Scientist: The target is a bacterial DNA-binding activator of copper-responsive genes, and the binder is a nanobody, numbered sequentially along its chain.

Target: MNISKVSKLTGVTSKTIRYYESIGLMPEPARAENGYRDYCDQDVEILRFIQSARKMGFPLKDVGNLLALWNDKNRASRDVRELAKRHIDEIESRIQELEDIRNTLKNLVDCCQGDDRPDCPILNSFAKESDCGCTE

Starting nanobody: QVQLQESGGGLVQAGGSLRLSCAASGSSGPFNIMGWYRQAPGKQRELVAHSLKGGIPSYADSVKGRFTISRDNAKNTVYLQMNSLKPEDTAVYYCNAVLLDRRRDGDSYWGQGTQVTVSS

The predicted pose of the binder on its target:
């Protein structure tokens, strides 16, 4: 099947499919006699695997590790578990960062008058100026 | 027959640097993934860094910011620049290369390992 059909079946754009090939997340595609890429059902399966891992928040660098483990069915399940545990730790870190961001913004909003004055502690915080005028 | 040959290991003082190289022979094309694992005595082998064919790196948290992986696809070679070395980095470092296959029976290749020893 051609790249357009694969794109429709997977919901992955043709540009993204070619990008995944270029960075090594896909096996080398077969070529038809006209030189176009010729995909099979296994390529659709690989693309759906990549898409599922990306939806779980895995960065492309870690999708490569997951593909390597999936590519070798003789790998121990502990290797997959360890990669997933590391990803959970990264998610927990990101949760903490987002909580810190949320708390900072809530404090700045509480300090902001929300009126027509140009002085804004939120914008001052981005400019790394003095602390806001609302210390109460 | 694919063979991976590591080089660049050795003894170095803490804070020092080493550069590992791994050249692959017997393959006609670039591997999907090349990288480095390490195994300290009495411990399980762990991923240190890997690089996709497109140059996207991944690092273990313990080496992030100190190690840099790079690869030269034309030479089928992967490099690991190791800076600010610590005694905890002492291990045998193994080169790894993965060729993905549609049938999920693709090949994973390993080097013989190179010893890195970091003295305190």
């Amino acid at each position: 099947m051609n790249i357009s059909k694969v794109s429709k079946l997977t919901g992955v754009t043709s540009k993204t499919i070619r990008y995944y090939e270029s960075i090594g997340l896909m096996p080398e595609p077969a070529r038809a006699e006209n030189g176009y890429r010729d995909y099979c059902d296994q390529d659709v399966e690989i693309l759906r695997f990549i898409q599922s891992a990306r939806k779980m928040g895995f960065p492309l660098k870690d999708v490569g590790n997951l593909l390597a483990l999936w590519n070798d069915k003789n790998r121990a399940s502990r290797d997959v578990r360890e990669l997933a545990k590391r990803h959970i730790d990264e998610i927990e870190s990101r949760i903490q960062e987002l909580e810190d961001i949320r708390n900072t913004l809530k404090n700045l909003v509480d300090c902001c008058q929300g009126d027509d004055r140009p002085d804004c502690p939120i914008l001052n915080s981005f400019a790394k100026e003095s602390d806001c005028g609302c210390t109460e | 027959q694919v063979q991976l040959q590591e080089s660049g290991g050795g003894l170095v003082q803490a804070g020092g640097s080493l550069r590992l190289s791994c050249a692959a022979s017997g393959s006609s094309g670039p591997f999907n993934i090349m990288g480095w694992y390490r195994q300290a005595p009495g411990k399980q082998r762990e991923l240190v860094a890997h690089s996709l064919k497109g140059g996207i790196p991944s690092y273990a948290d313990s080496v992030k910011g100190r190690f840099t992986i790079s690869r030269d696809n034309a030479k089928n070679t992967v490099y690991l620049q190791m800076n600010s070395l610590k005694p905890e980095d002492t291990a045998v470092y193994y080169c790894n290369a993965v060729l993905l296959d549609r049938r999920r029976d693709g090949d994973s290749y390993w080097g013989q390992g190179t010893q890195v020893t970091v003295s305190s």

How does it sit?

Colleague: Every structure and outcome here is computed, and none is measured. Binder N32 in CDR1 and K53 and G54 in CDR2 hydrogen-bond to the target's backbone between E21 and M26. Binder I33, H50, I56 and S58 meet the target helix carrying K61, G64 and N65. CDR3 reaches toward target P27, D43, E45 and N71.

Scientist: What happens with R104Y and D107V in CDR3?

Colleague: That candidate ranks worse. Binder R104 forms a salt bridge with target E45 and rests against W70, while binder D107 only grazes target N71. Tyrosine cannot keep the charge pair, but with two mutations and no reliable pose, the cause is uncertain.

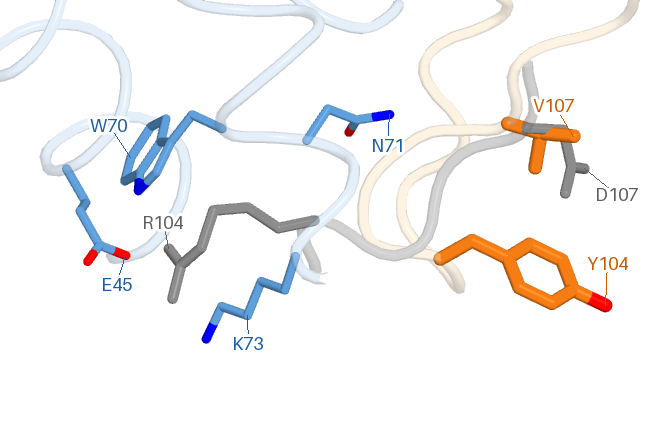
R104Y and D107V overlaid on the earlier pose near target E45, W70, N71 and K73, with old side chains gray, new ones orange and target residues blue. Dashes in these pictures mark polar contacts in a single prediction; some don't hold up in repeat predictions, and the text doesn't count them.

Scientist: And S58R in CDR2, with D105N and G106L?

Colleague: They are predicted to be strongly deleterious. Binder S58 lies against target K61, and binder D105 and G106 skim target N71. Arginine beside lysine could be repulsive, and leucine could restrict the loop, but no dependable pose emerges to check either idea.

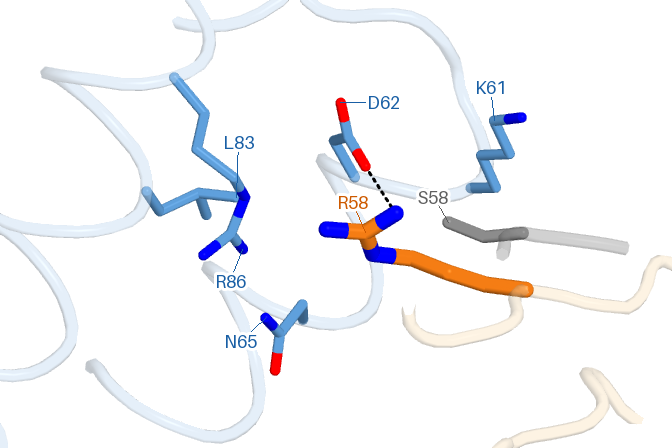
S58R beside target K61, D62 and N65.

Scientist: How about K53F with G106S?

Colleague: The model makes this pair far less likely to bind and cannot place it with confidence. Binder K53 hydrogen-bonds to the target's E21 backbone and pairs with E28, which a phenylalanine side chain cannot do. The serine near target N71 may share the blame.

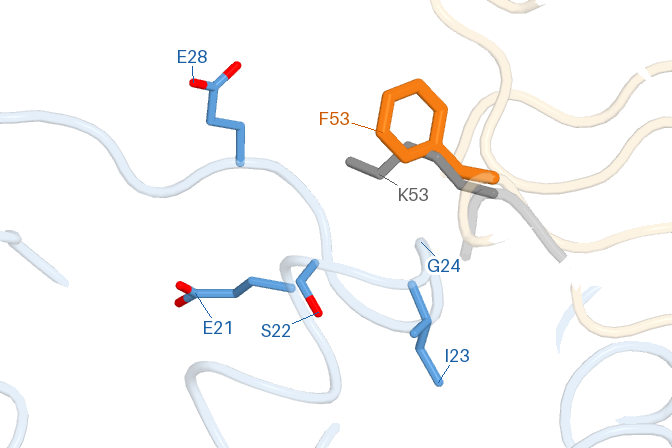
K53F with target E21, S22, I23, G24 and E28.

Scientist: What do P57T, D101V and R102S do?

Colleague: They rank better and become the current lead. Binder 57 still just brushes target K61, and V101 gives up a backbone bond to target N71. Binder S102 keeps contact with target P27 and replaces arginine's salt bridge to D43 with a hydrogen bond.

Binder L100 shifts from target L25 and L67 toward M26, while binder V98 and L47 gain target N71 and N65, respectively. CDR3 may be settling more comfortably, though no single mutation can take the credit.

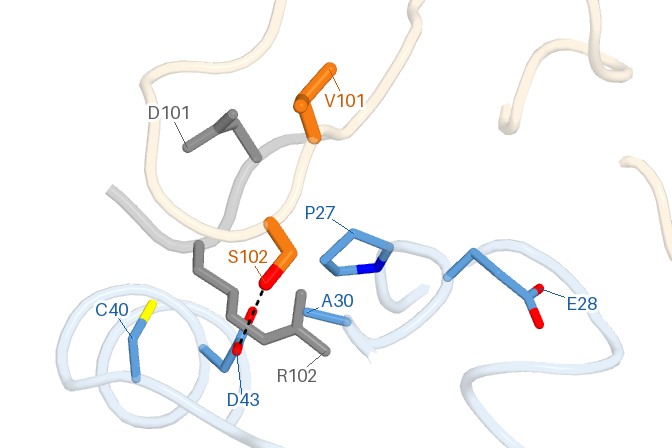
R102S and D101V near target P27, E28 and D43, with the old binder overlaid on the new pose.

Scientist: Suppose we add N32D, L52F and K53D.

Colleague: Predicted binding diminishes sharply, and the pose becomes unreliable. In the lead, binder N32 bonds to the backbone of target G24 and M26, while binder L52 and K53 cover target I23 to L25. Two new acids near target E21 and E28 may be repelled, or the ring may crowd the patch.

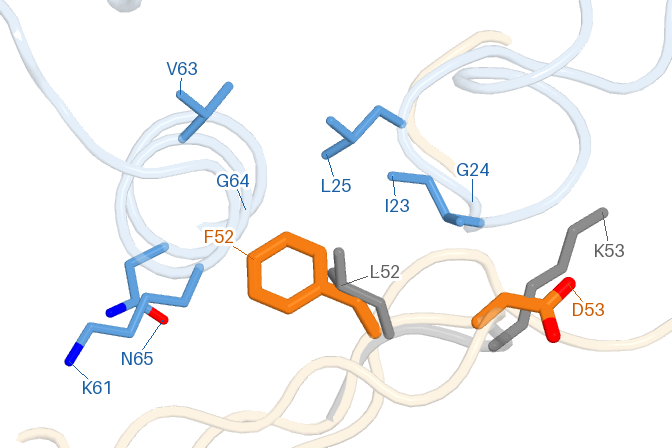
K53D and L52F overlaid on the earlier pose near target I23, G24 and L25.

Scientist: What about R104Y alone?

Colleague: It ranks worse than the current lead. Binder 104 now bonds through its backbone to target Q42, with either side chain, so the contacts don't explain the drop. Arginine's charge may suit this rather acidic region.

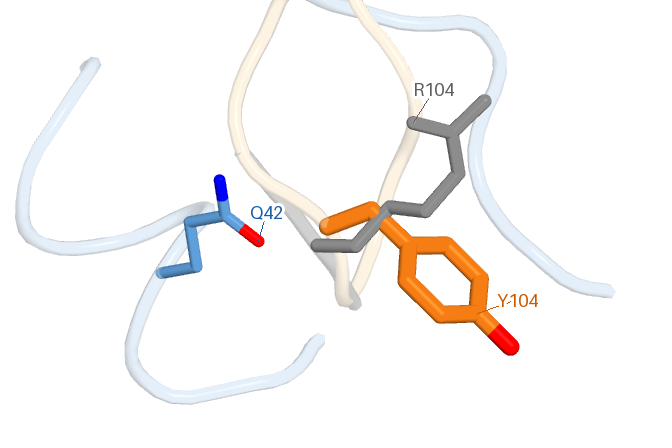
R104Y next to target Q42.

Scientist: And S28D in CDR1?

Colleague: It is predicted to be neutral, so the lead stays. Neither residue touches the target consistently, and losing the contact between binder L47 and target N65 has little apparent cost.

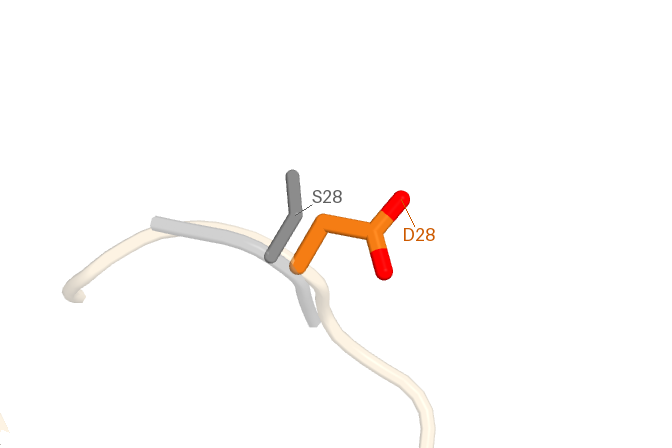
S28D, with no target residue close enough to show.

Scientist: How does D107V fare alone?

Colleague: It is predicted to boost binding and is carried forward. The aspartate has no stable contact and the valine only grazes target N71, which explains little. Removing a negative charge may help. Its earlier pairing with R104Y was evidently a poor guide to its effect here.

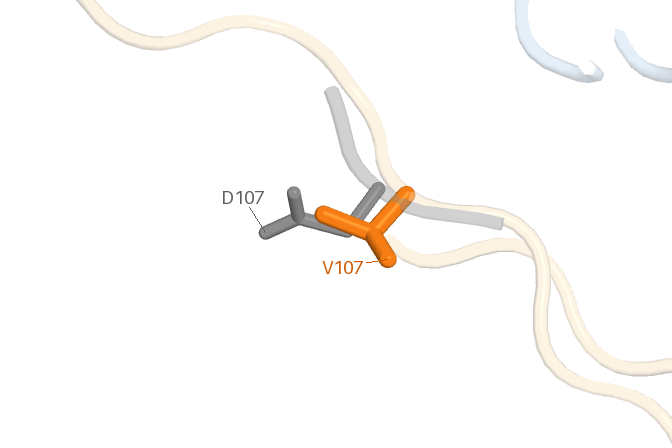
D107V, with no target residue near enough to draw.

Scientist: What about F31M in CDR1 with D105P?

Colleague: That candidate ranks better and takes the lead. Binder 31 makes no lasting contact either way. Binder 105 still skims target Q42 but no longer K73. Proline might steady CDR3 while removing another acid, but the contacts offer no clear explanation, and the two effects cannot be separated.

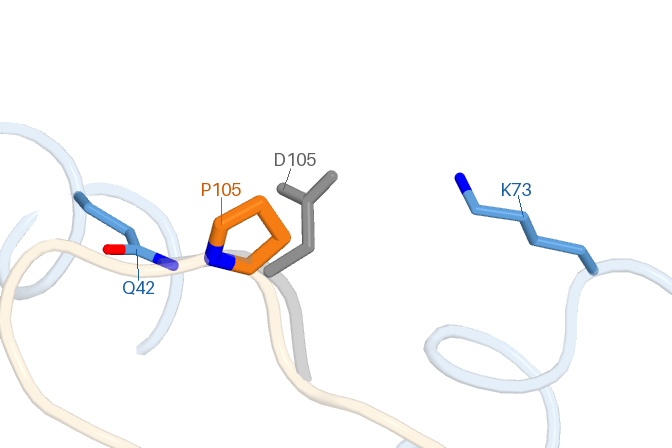
D105P near target Q42 and K73.

Scientist: And G106Q?

Colleague: By the model, it is less likely to bind. Glycine only brushes target Q42 and N71, whereas glutamine rests on target I46 and hydrogen-bonds to N71. However, binder K53 loses its backbone bond to target I23. A side chain here may nudge the whole nanobody, consistent with the earlier leucine and serine results.

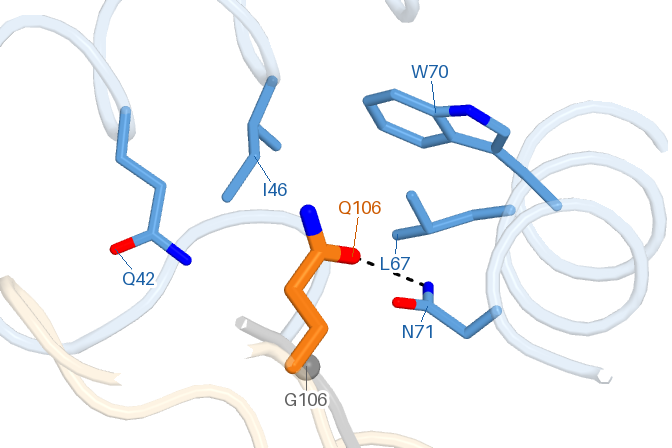
G106Q among target Q42, I46 and N71.

Scientist: What comes of L52M, S102A and S108W?

Colleague: Together they rank far worse. Binder M52 keeps leucine's contacts with target I23 and L25, A102 settles against target P29 and A30, and W108 moves from target D72 to A68 and N71. Binder R45 gains a salt bridge to target D72, but the bonds from binder K53 and R103 to the backbone of target I23 and D38, respectively, disappear. Those anchors may matter more than the added contacts.

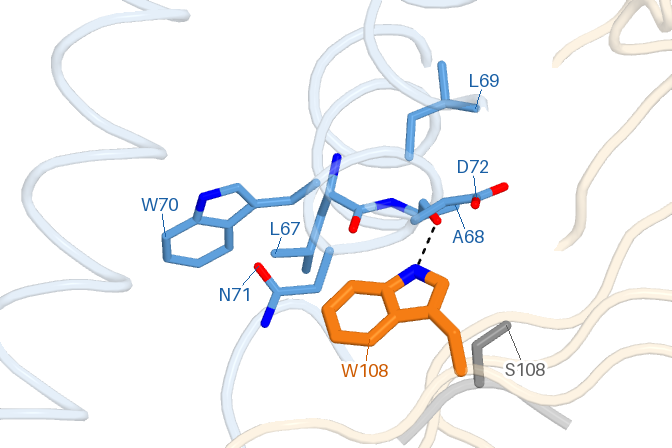
S108W beside target A68, N71 and D72.

Scientist: How about S102F?

Colleague: It is predicted to be deleterious. Serine touches the target lightly around P27, A30 and D43, while the ring presses on target A30, D38, Y39 and C40. It seems to displace binder R103, which loses its hydrogen bonds to target D38 and Q42.

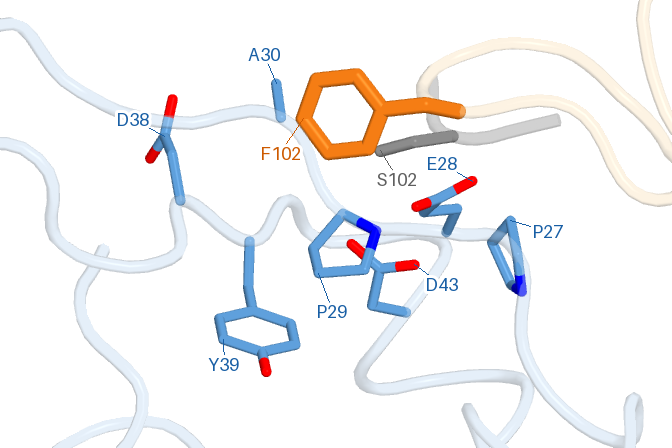
S102F near target A30, D38 and Y39.

Scientist: And restoring arginine with S102R, alongside G106S?

Colleague: That pair is much less likely to bind, by the model. Binder R102 regains its salt bridge to target D43, and S106 bonds to target N71. Binder R102 also bonds to the target's D38 backbone, while binder R103 loses that bond. The arginines may compete, although the serine's effect isn't isolated.

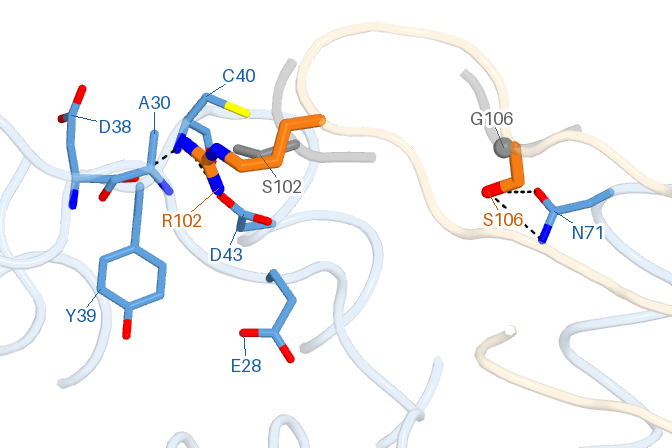
S102R and G106S with target D38, D43 and N71.

Scientist: What about I56L with S102G?

Colleague: They rank far worse. Binder I56 spans target L60 and K61, but leucine keeps only L60. Binder G102 hardly reaches target P27 and D43, and binder R103 again loses D38 and Q42, despite new bonds elsewhere. Glycine may loosen the loop, so smallness alone may not suffice, though leucine could also be responsible.

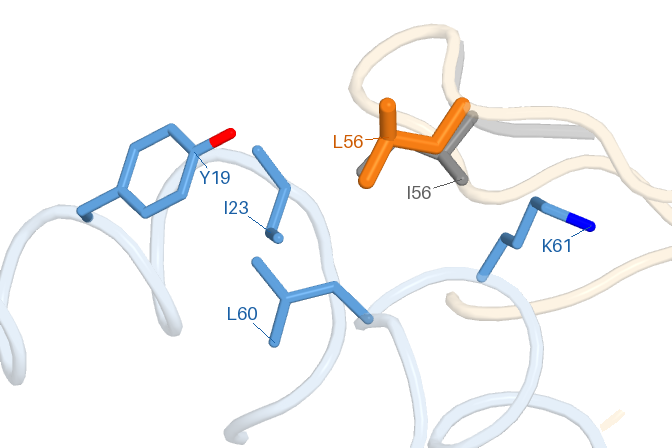
I56L near target I23, L60 and K61.

Scientist: And S58N?

Colleague: It ranks about the same and is not kept. Both residues lie against target K61. Asparagine trades serine's bond to target N65 for bonds to D62 and the K61 backbone, apparently an even exchange.

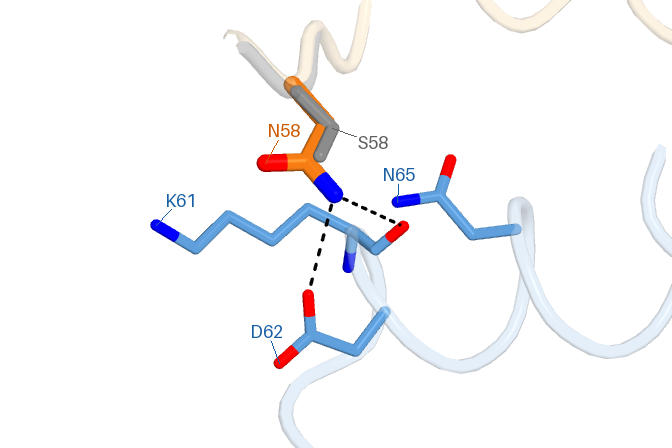
S58N with target K61, D62 and N65.

Scientist: Which design is best overall?

Colleague: The one carrying F31M, P57T, D101V, R102S, D105P and D107V. It ranks far better than the start, with moderate confidence in its predicted interface.

Final nanobody: QVQLQESGGGLVQAGGSLRLSCAASGSSGPMNIMGWYRQAPGKQRELVAHSLKGGITSYADSVKGRFTISRDNAKNTVYLQMNSLKPEDTAVYYCNAVLLVSRRPGVSYWGQGTQVTVSS

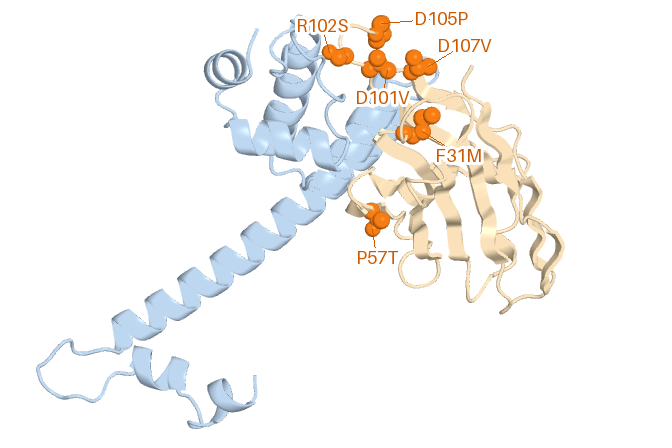
The final complex, with the target pale blue, the binder pale orange and side chains that differ from the start as orange spheres.

Scientist: So what does this target want?

Colleague: The predictions favor holding the target's I23 to M26 backbone with binder N32, K53 and G54, with K53's positive charge facing target E28. Aliphatic binder residues I33, L52, I56, V98 and L100 supply the packing, while polar H50 and a small polar residue at 58 meet the target's K61 to N65 stretch.

In CDR3, they favor serine at 102, arginine at 103 reaching target D38 and Q42, arginine at 104, glycine at 106 and valine over aspartate at 107. They argue against bulk at 102 or 106 and, less certainly, against acids at 32 and 53 or arginine at 58. Above all, they disfavor extra contacts that cost the hydrogen bonds at target I23 and D38.